# Designing a minibinder for a putative quinol monooxygenase

The target is a putative quinol monooxygenase from Microbacteriaceae.

Target sequence: MPTEIITLTVQPGRRAEFLQKVAETGPAYLAQPGVQSARFFTQIDDDDSVLGVIDWASKADLEAAVASPAGQSFLGAIGPLLAGAPAMRLGEAVPA

Starting binder sequence: SKSLEEKVDELVEKMVKVVKALGLKYFYYFAMGFVKEKLSKEAFKDWANRFLDSLKDEKKREEIERLAREVIKIFEENEKQ

Here is the predicted structure of the unmutated complex.
Amino acid sequence: MPTEIITLTVQPGRRAEFLQKVAETGPAYLAQPGVQSARFFTQIDDDDSVLGVIDWASKADLEAAVASPAGQSFLGAIGPLLAGAPAMRLGEAVPA
Amino acid sequence: SKSLEEKVDELVEKMVKVVKALGLKYFYYFAMGFVKEKLSKEAFKDWANRFLDSLKDEKKREEIERLAREVIKIFEENEKQ
């Protein structure tokens, strides 16, 4: 069950607008099959960064959600507000 | 025959089948936001240049630059309606 960890760098001064787009289009994207949990955070000490942690049932579900109409709507809404390529990593939990 | 949005969706679908890297797929979906939101070609060019400057991998930069030019062609076709 992969966890997606992503840092989204937003254009200076546009983080509030970015979060509004997330609120408008994010729920449909995060309701796609295979989303187990999702949380977004404003980064402390970096006014231009948003952090995301999404647990997926599988990598295939992640890829399908990105390609879905809801995923395209979400990505299209936030994309123009980004300052560069997102930093994204997938990982699996290690039992403690 | 199709709307601009439908032409864009068809292009993205074709390119996603050829492009295996998830990062390149994200670029297409982000770029389509400019077209679907009817933002200007100039705004897209400005954004794409910043996106390219943030990339360190020269091969990825070249691939994305080529894809950005395809998106610019779509803007130009739409402007000629």

Every structure and effect described here is computed, and none rests on a binding measurement.

## The binder's second and third helices

Is a candidate carrying L22F and Y29W worth pursuing? No, it is predicted to bind worse than the starting design, our first incumbent. Binder L22 originally rests against target L62 and M88, and binder Y29 covers target V66, A67, Q72 and L75. Both replacements are bulkier and may crowd these surfaces, but the candidate has no reliable pose to confirm it.

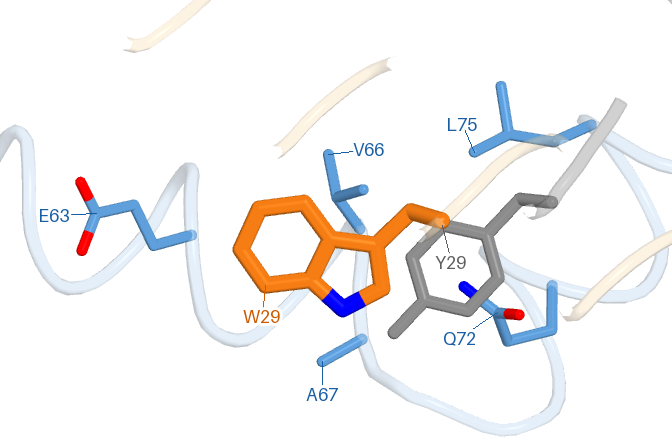
Y29W near target V66, A67, Q72 and L75, with the old side chain gray, the new one orange and target residues blue. Here and below, any dashes link polar atoms that lie close in one sampled model; a bond that most other predictions lack is treated as absent in the text.

Is Y29W with S54W an upgrade over the incumbent? No, it is a large predicted downgrade, again with an uncertain pose. The small serine hydrogen-bonds to the backbone of target A85, where tryptophan may not fit. Y29W is common to both losses, though never tested alone.

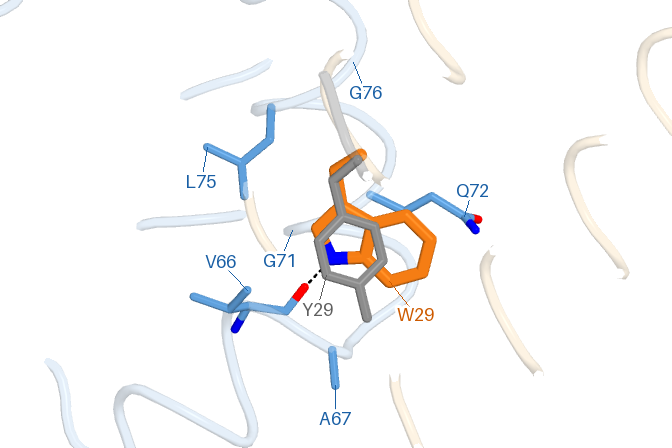
Y29W beside target V66, A67, Q72 and L75.

With E37Q and W47F, is binding tightened or loosened? Greatly tightened, by the look of the model, and this candidate becomes the incumbent. Binder E37 had no stable partner, whereas neutral Q37 hydrogen-bonds to target S73, including its backbone, and lies against G76. F47 still touches target G79 but gives up tryptophan's backbone hydrogen bonds to G79 and L82 and its contact with P80.

Elsewhere, binder K25 gains a salt bridge to target E63 and binder M32 meets target Q72, while binder Y26 and Y29 leave target L75. The second helix seems to settle differently, and neither mutation can take sole credit.

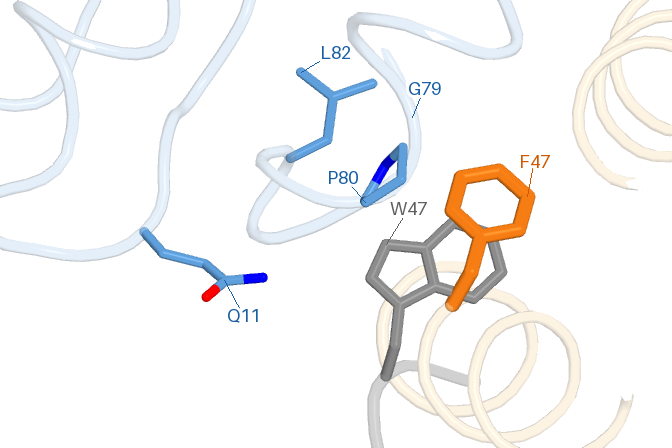
W47F beside target G79, P80 and L82.

## The loops and the rim of the interface

Is L39I with I64L favourable or unfavourable for binding? Strongly unfavourable, the prediction says. In the loop after the second helix, binder I39 keeps leucine's contact with target P80 and adds G76. Position 64, in the fourth helix, makes no lasting target contact either way. Binder L55 slips off target A85, but the contacts hardly explain so large a loss.

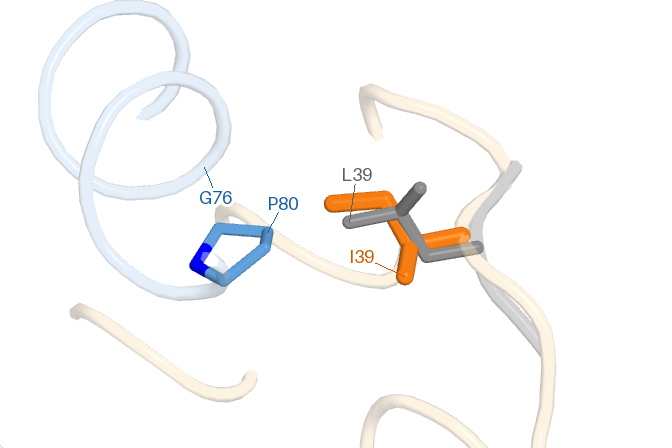
L39I near target G76 and P80.

Does a candidate with G23L and S54D bind more tightly than the incumbent? No, predicted binding is far weaker, and no dependable pose emerges. Binder G23 has no steady target partner, so leucine there might disturb the binder's own packing. Binder S54 nestles against target G84 and bonds to the A85 backbone, a spot that may tolerate a negative charge poorly.

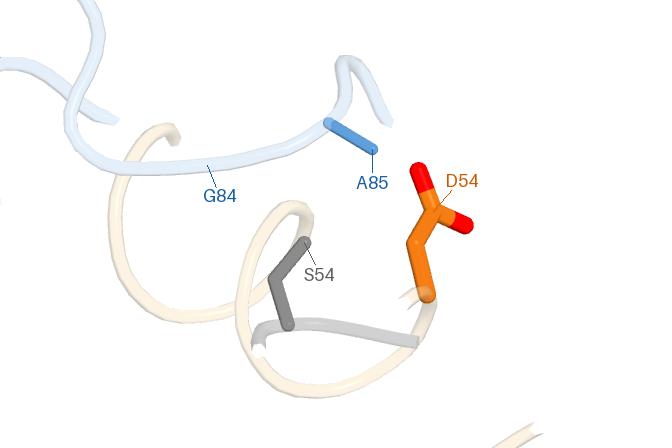
S54D, laid onto the incumbent's pose, near target G84 and A85.

Would S54D with L67V be preferred for engaging the target? No, the incumbent is expected to bind far better, and the candidate's placement is unclear. Binder L67, in the fourth helix, is not an interface residue. That casts suspicion on the recurring aspartate: like tryptophan, it may be a poor substitute for a small, neutral hydroxyl.

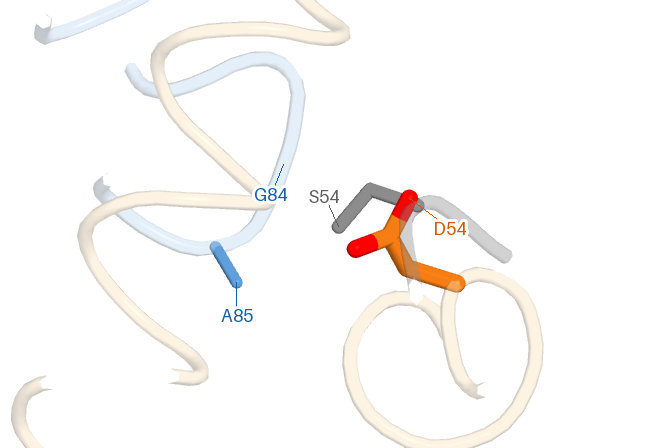
S54D, superimposed on the incumbent's pose, beside target G84 and A85.

Is the K25R and L55A candidate worth pursuing? No, its computed binding is worse. Arginine preserves the salt bridge to target E63, but alanine loses the loop leucine's contact with target A85. Binder L22 also moves from target L62 to L90, and binder Y29 gains a hydrogen bond to E63. Keeping the charge pair is apparently not enough.

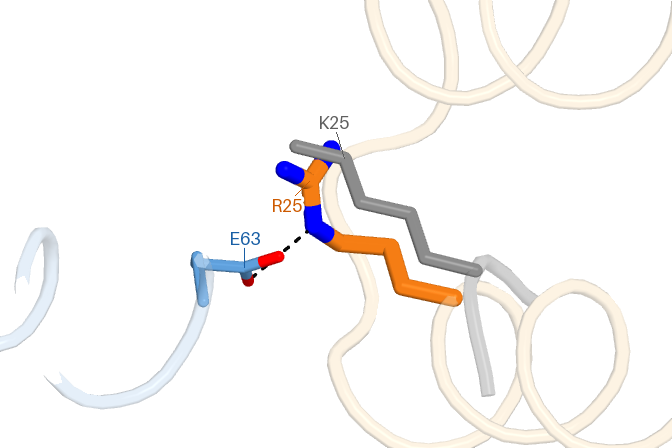
K25R next to target E63.

## The aromatic side chains and their neighbours

Is Y26F with F47L an upgrade? No, the model makes it a steep downgrade and cannot place it reliably. Binder Y26 hydrogen-bonds to target E4 and touches V66 and M88; phenylalanine keeps the ring but cannot make that bond. Leucine at 47 removes a flat face from target G79, where the absence of a side chain lets a ring approach the backbone. Either change could matter.

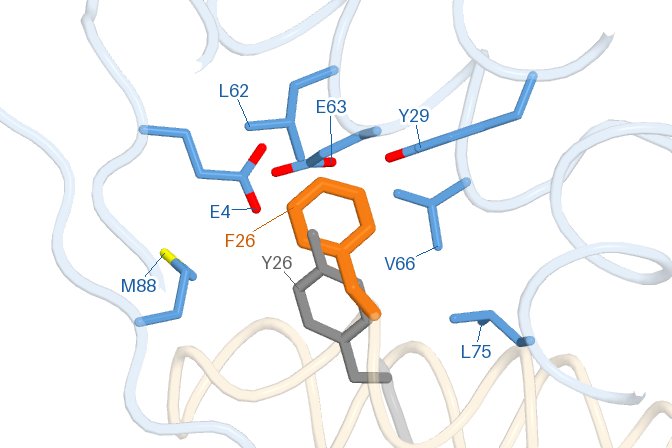
Y26F, laid onto the incumbent's pose, near target E4, V66 and M88.

Do K25N and F51I tighten or loosen binding? They are predicted to loosen it greatly, leaving the pose unresolved. Asparagine is short and uncharged, so it cannot keep the salt bridge to target E63. Isoleucine lacks the broad ring that binder F51 lays over target A85 and P86.

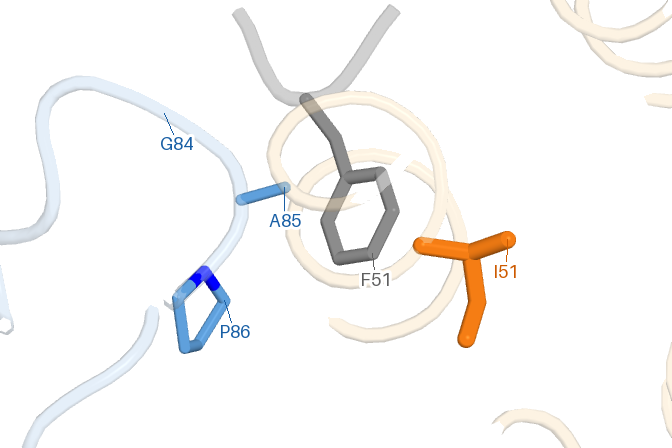
F51I, placed on the incumbent's pose, beside target G84, A85 and P86.

Is F30M with Q37E favourable or unfavourable? Very unfavourable in the prediction. Methionine reaches the same target residues as phenylalanine: L75, G79, L82 and P86. The restored glutamate, however, leaves target S73 and G76 and only grazes target K21. The K25 salt bridge and M32 contact vanish too, undoing earlier gains although F47 remains. This suggests that glutamine helps seat the helix.

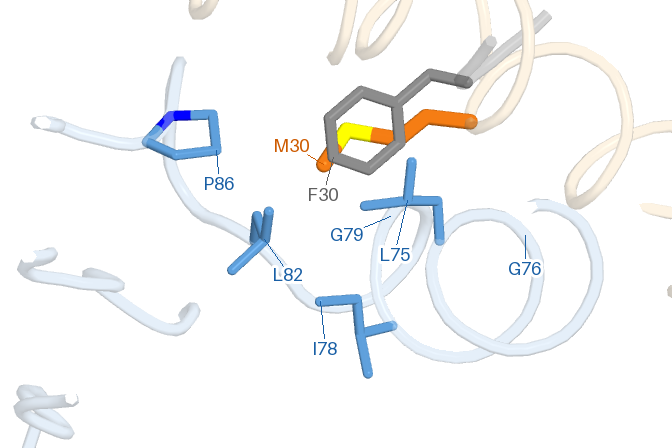
F30M among target L75, G79, L82 and P86.

Does the Y29Q and R50P candidate bind more tightly? No, modelled binding is much weaker, with no trustworthy pose. Glutamine removes the ring covering target V66 and A67. Binder R50 hydrogen-bonds to the backbone of target P80 and L82 and touches A83. Proline cannot donate those bonds and may also distort the third helix.

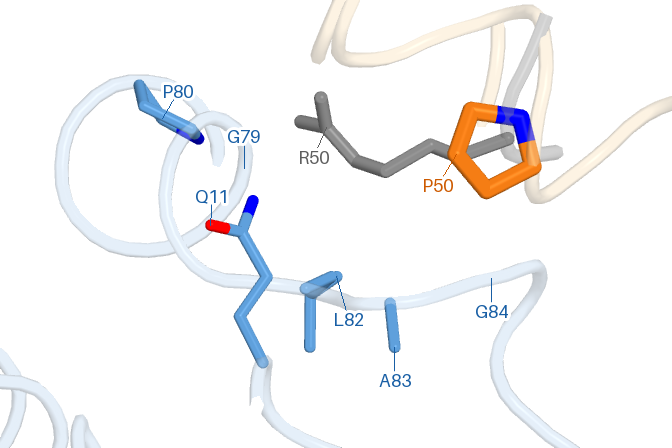
R50P, laid onto the incumbent's pose, near target P80, L82 and A83.

Would F30M with L55Y be preferred? No, the incumbent is predicted to bind better. M30 keeps the ring's partners and adds target I78, while Y55 still touches target A85. Yet binder Q37 loses a hydrogen bond to target S73, and binder M32 and F34 lose target Q72 and G79, respectively. The drop is milder than when F30M accompanied Q37E, hinting that glutamate contributed there.

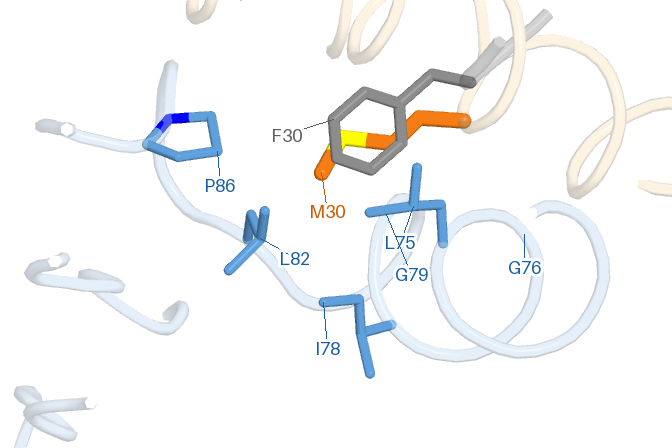
F30M beside target L75, I78, G79, L82 and P86.

Is a candidate with F34M and R50K worth pursuing? No, it is expected to bind worse. Binder F34 sits against target G79 and P80, whereas methionine merely brushes G76 and P80. Lysine touches target Q11 and A83 but loses arginine's backbone hydrogen bonds, so positive charge alone seems insufficient.

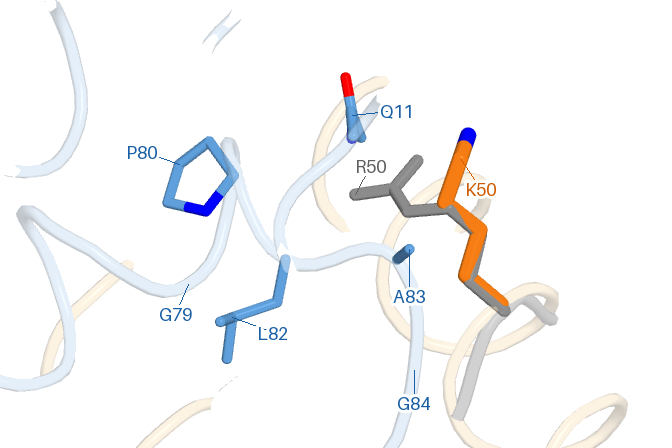
R50K near target Q11, P80, L82 and A83.

Is Y26I with F51W an upgrade? Yes, it is a predicted upgrade and becomes the incumbent. I26 retains target M88 while giving up V66 and the hydrogen bond to E4, so that bond is dispensable in this combination. W51 covers target A85 and P86 with a larger ring, plausibly fitting the loop better. Binder F30 gains target I78, and binder L55 leaves A85. The two mutations' contributions cannot be separated.

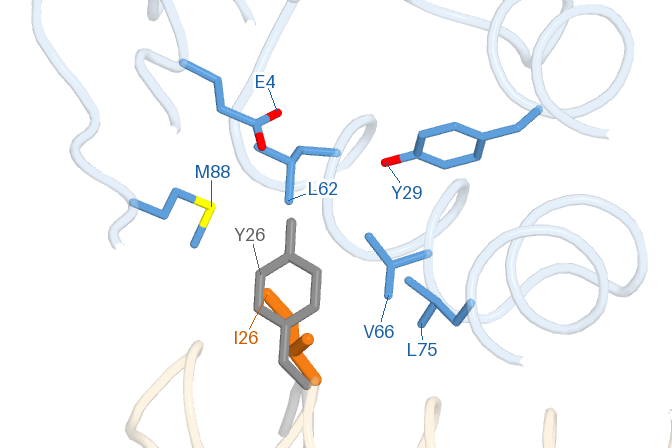
Y26I near target E4, V66 and M88.

## Around binder positions 22 and 50

With L22V and Q37E, is binding tightened or loosened? Loosened sharply, according to the model. The shorter valine keeps target E63 but loses the hydrophobic L62 and M88. Glutamate gives up target G76, and the K25 salt bridge and M32 contact disappear, just as with the previous Q37E candidate.

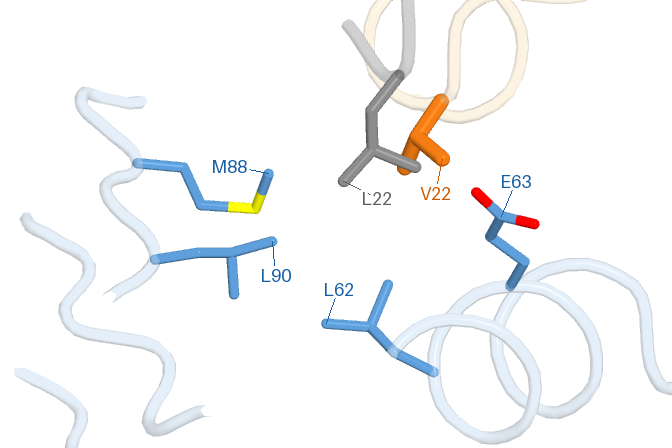
L22V beside target L62, E63 and M88.

Is M15F with R50N favourable or unfavourable? Unfavourable for predicted binding. Position 15, in the first helix, has no steady target contact before or after. N50 keeps only target A83, probably because it is too short to reach Q11 or the P80 and L82 backbone.

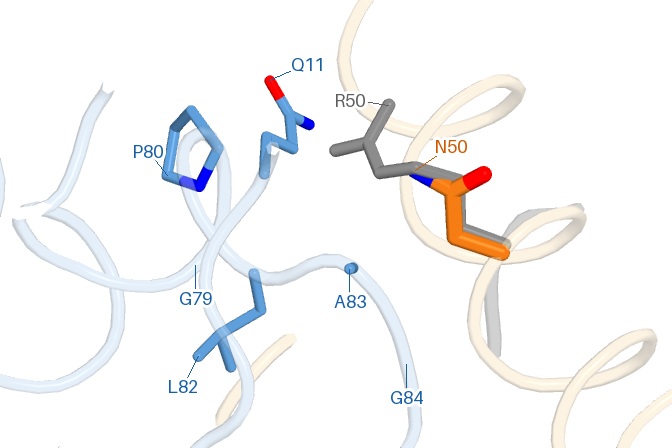
R50N near target Q11, P80, L82 and A83.

Does R50F with W51I bind more tightly than the incumbent? No, computed binding is far weaker and the pose is uncertain. Phenylalanine's side chain cannot replace arginine's hydrogen bonds, and isoleucine again removes the ring over target A85 and P86. Two neighbouring holds on one target loop are probably weakened together.

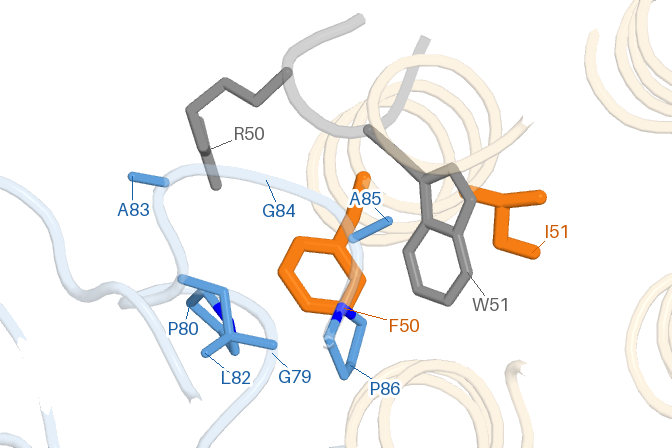
R50F and W51I, laid onto the incumbent's pose, along target P80, L82, A83, A85 and P86.

Would L22I with K36Q be preferred? No, the prediction favours the incumbent. I22 keeps target M88 but loses L62 and E63, suggesting that, as with valine, branching close to the backbone limits its reach. Q36 still touches target Q72 but lacks lysine's hydrogen bond to it.

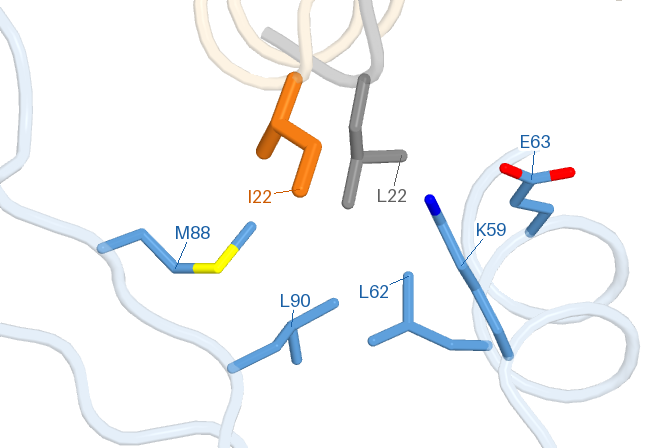
L22I beside target L62, E63 and M88.

## What this target wants from a binder

The best design carries Y26I, E37Q, W47F and F51W. It is predicted to bind far better than the starting design, with a confidently modelled interface.

Final binder sequence: SKSLEEKVDELVEKMVKVVKALGLKIFYYFAMGFVKQKLSKEAFKDFANRWLDSLKDEKKREEIERLAREVIKIFEENEKQ

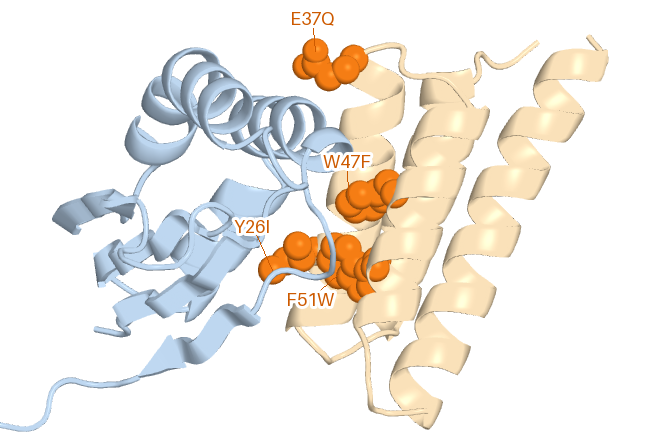
The final complex, with the target pale blue, the binder pale orange and side chains that differ from the start shown as orange spheres.

Because mutations came in pairs, single-position preferences are inferences. The predictions favour a hydrophobic face on the binder's second helix: L22 and I26 against target M88, Y29 over target V66 and A67, and F30 among target L75, I78, G79, L82 and P86. Flat rings suit the target's glycine and proline surfaces, with binder F34 and F47 at G79 and W51 over A85 and P86. Binder L39 adds a contact with target P80.

Around this core, the predictions favour binder K25 paired with target E63, M32 and K36 at target Q72, and neutral Q37 beside target G76. Binder R50 and S54 supply hydrogen bonds to the backbone of the target's P80 to A85 stretch.

They disfavour acidic residues at binder positions 37 and 54, tryptophan at 29 or 54, replacements for L22 or R50, and non-aromatic side chains at 30, 34, 47 or 51.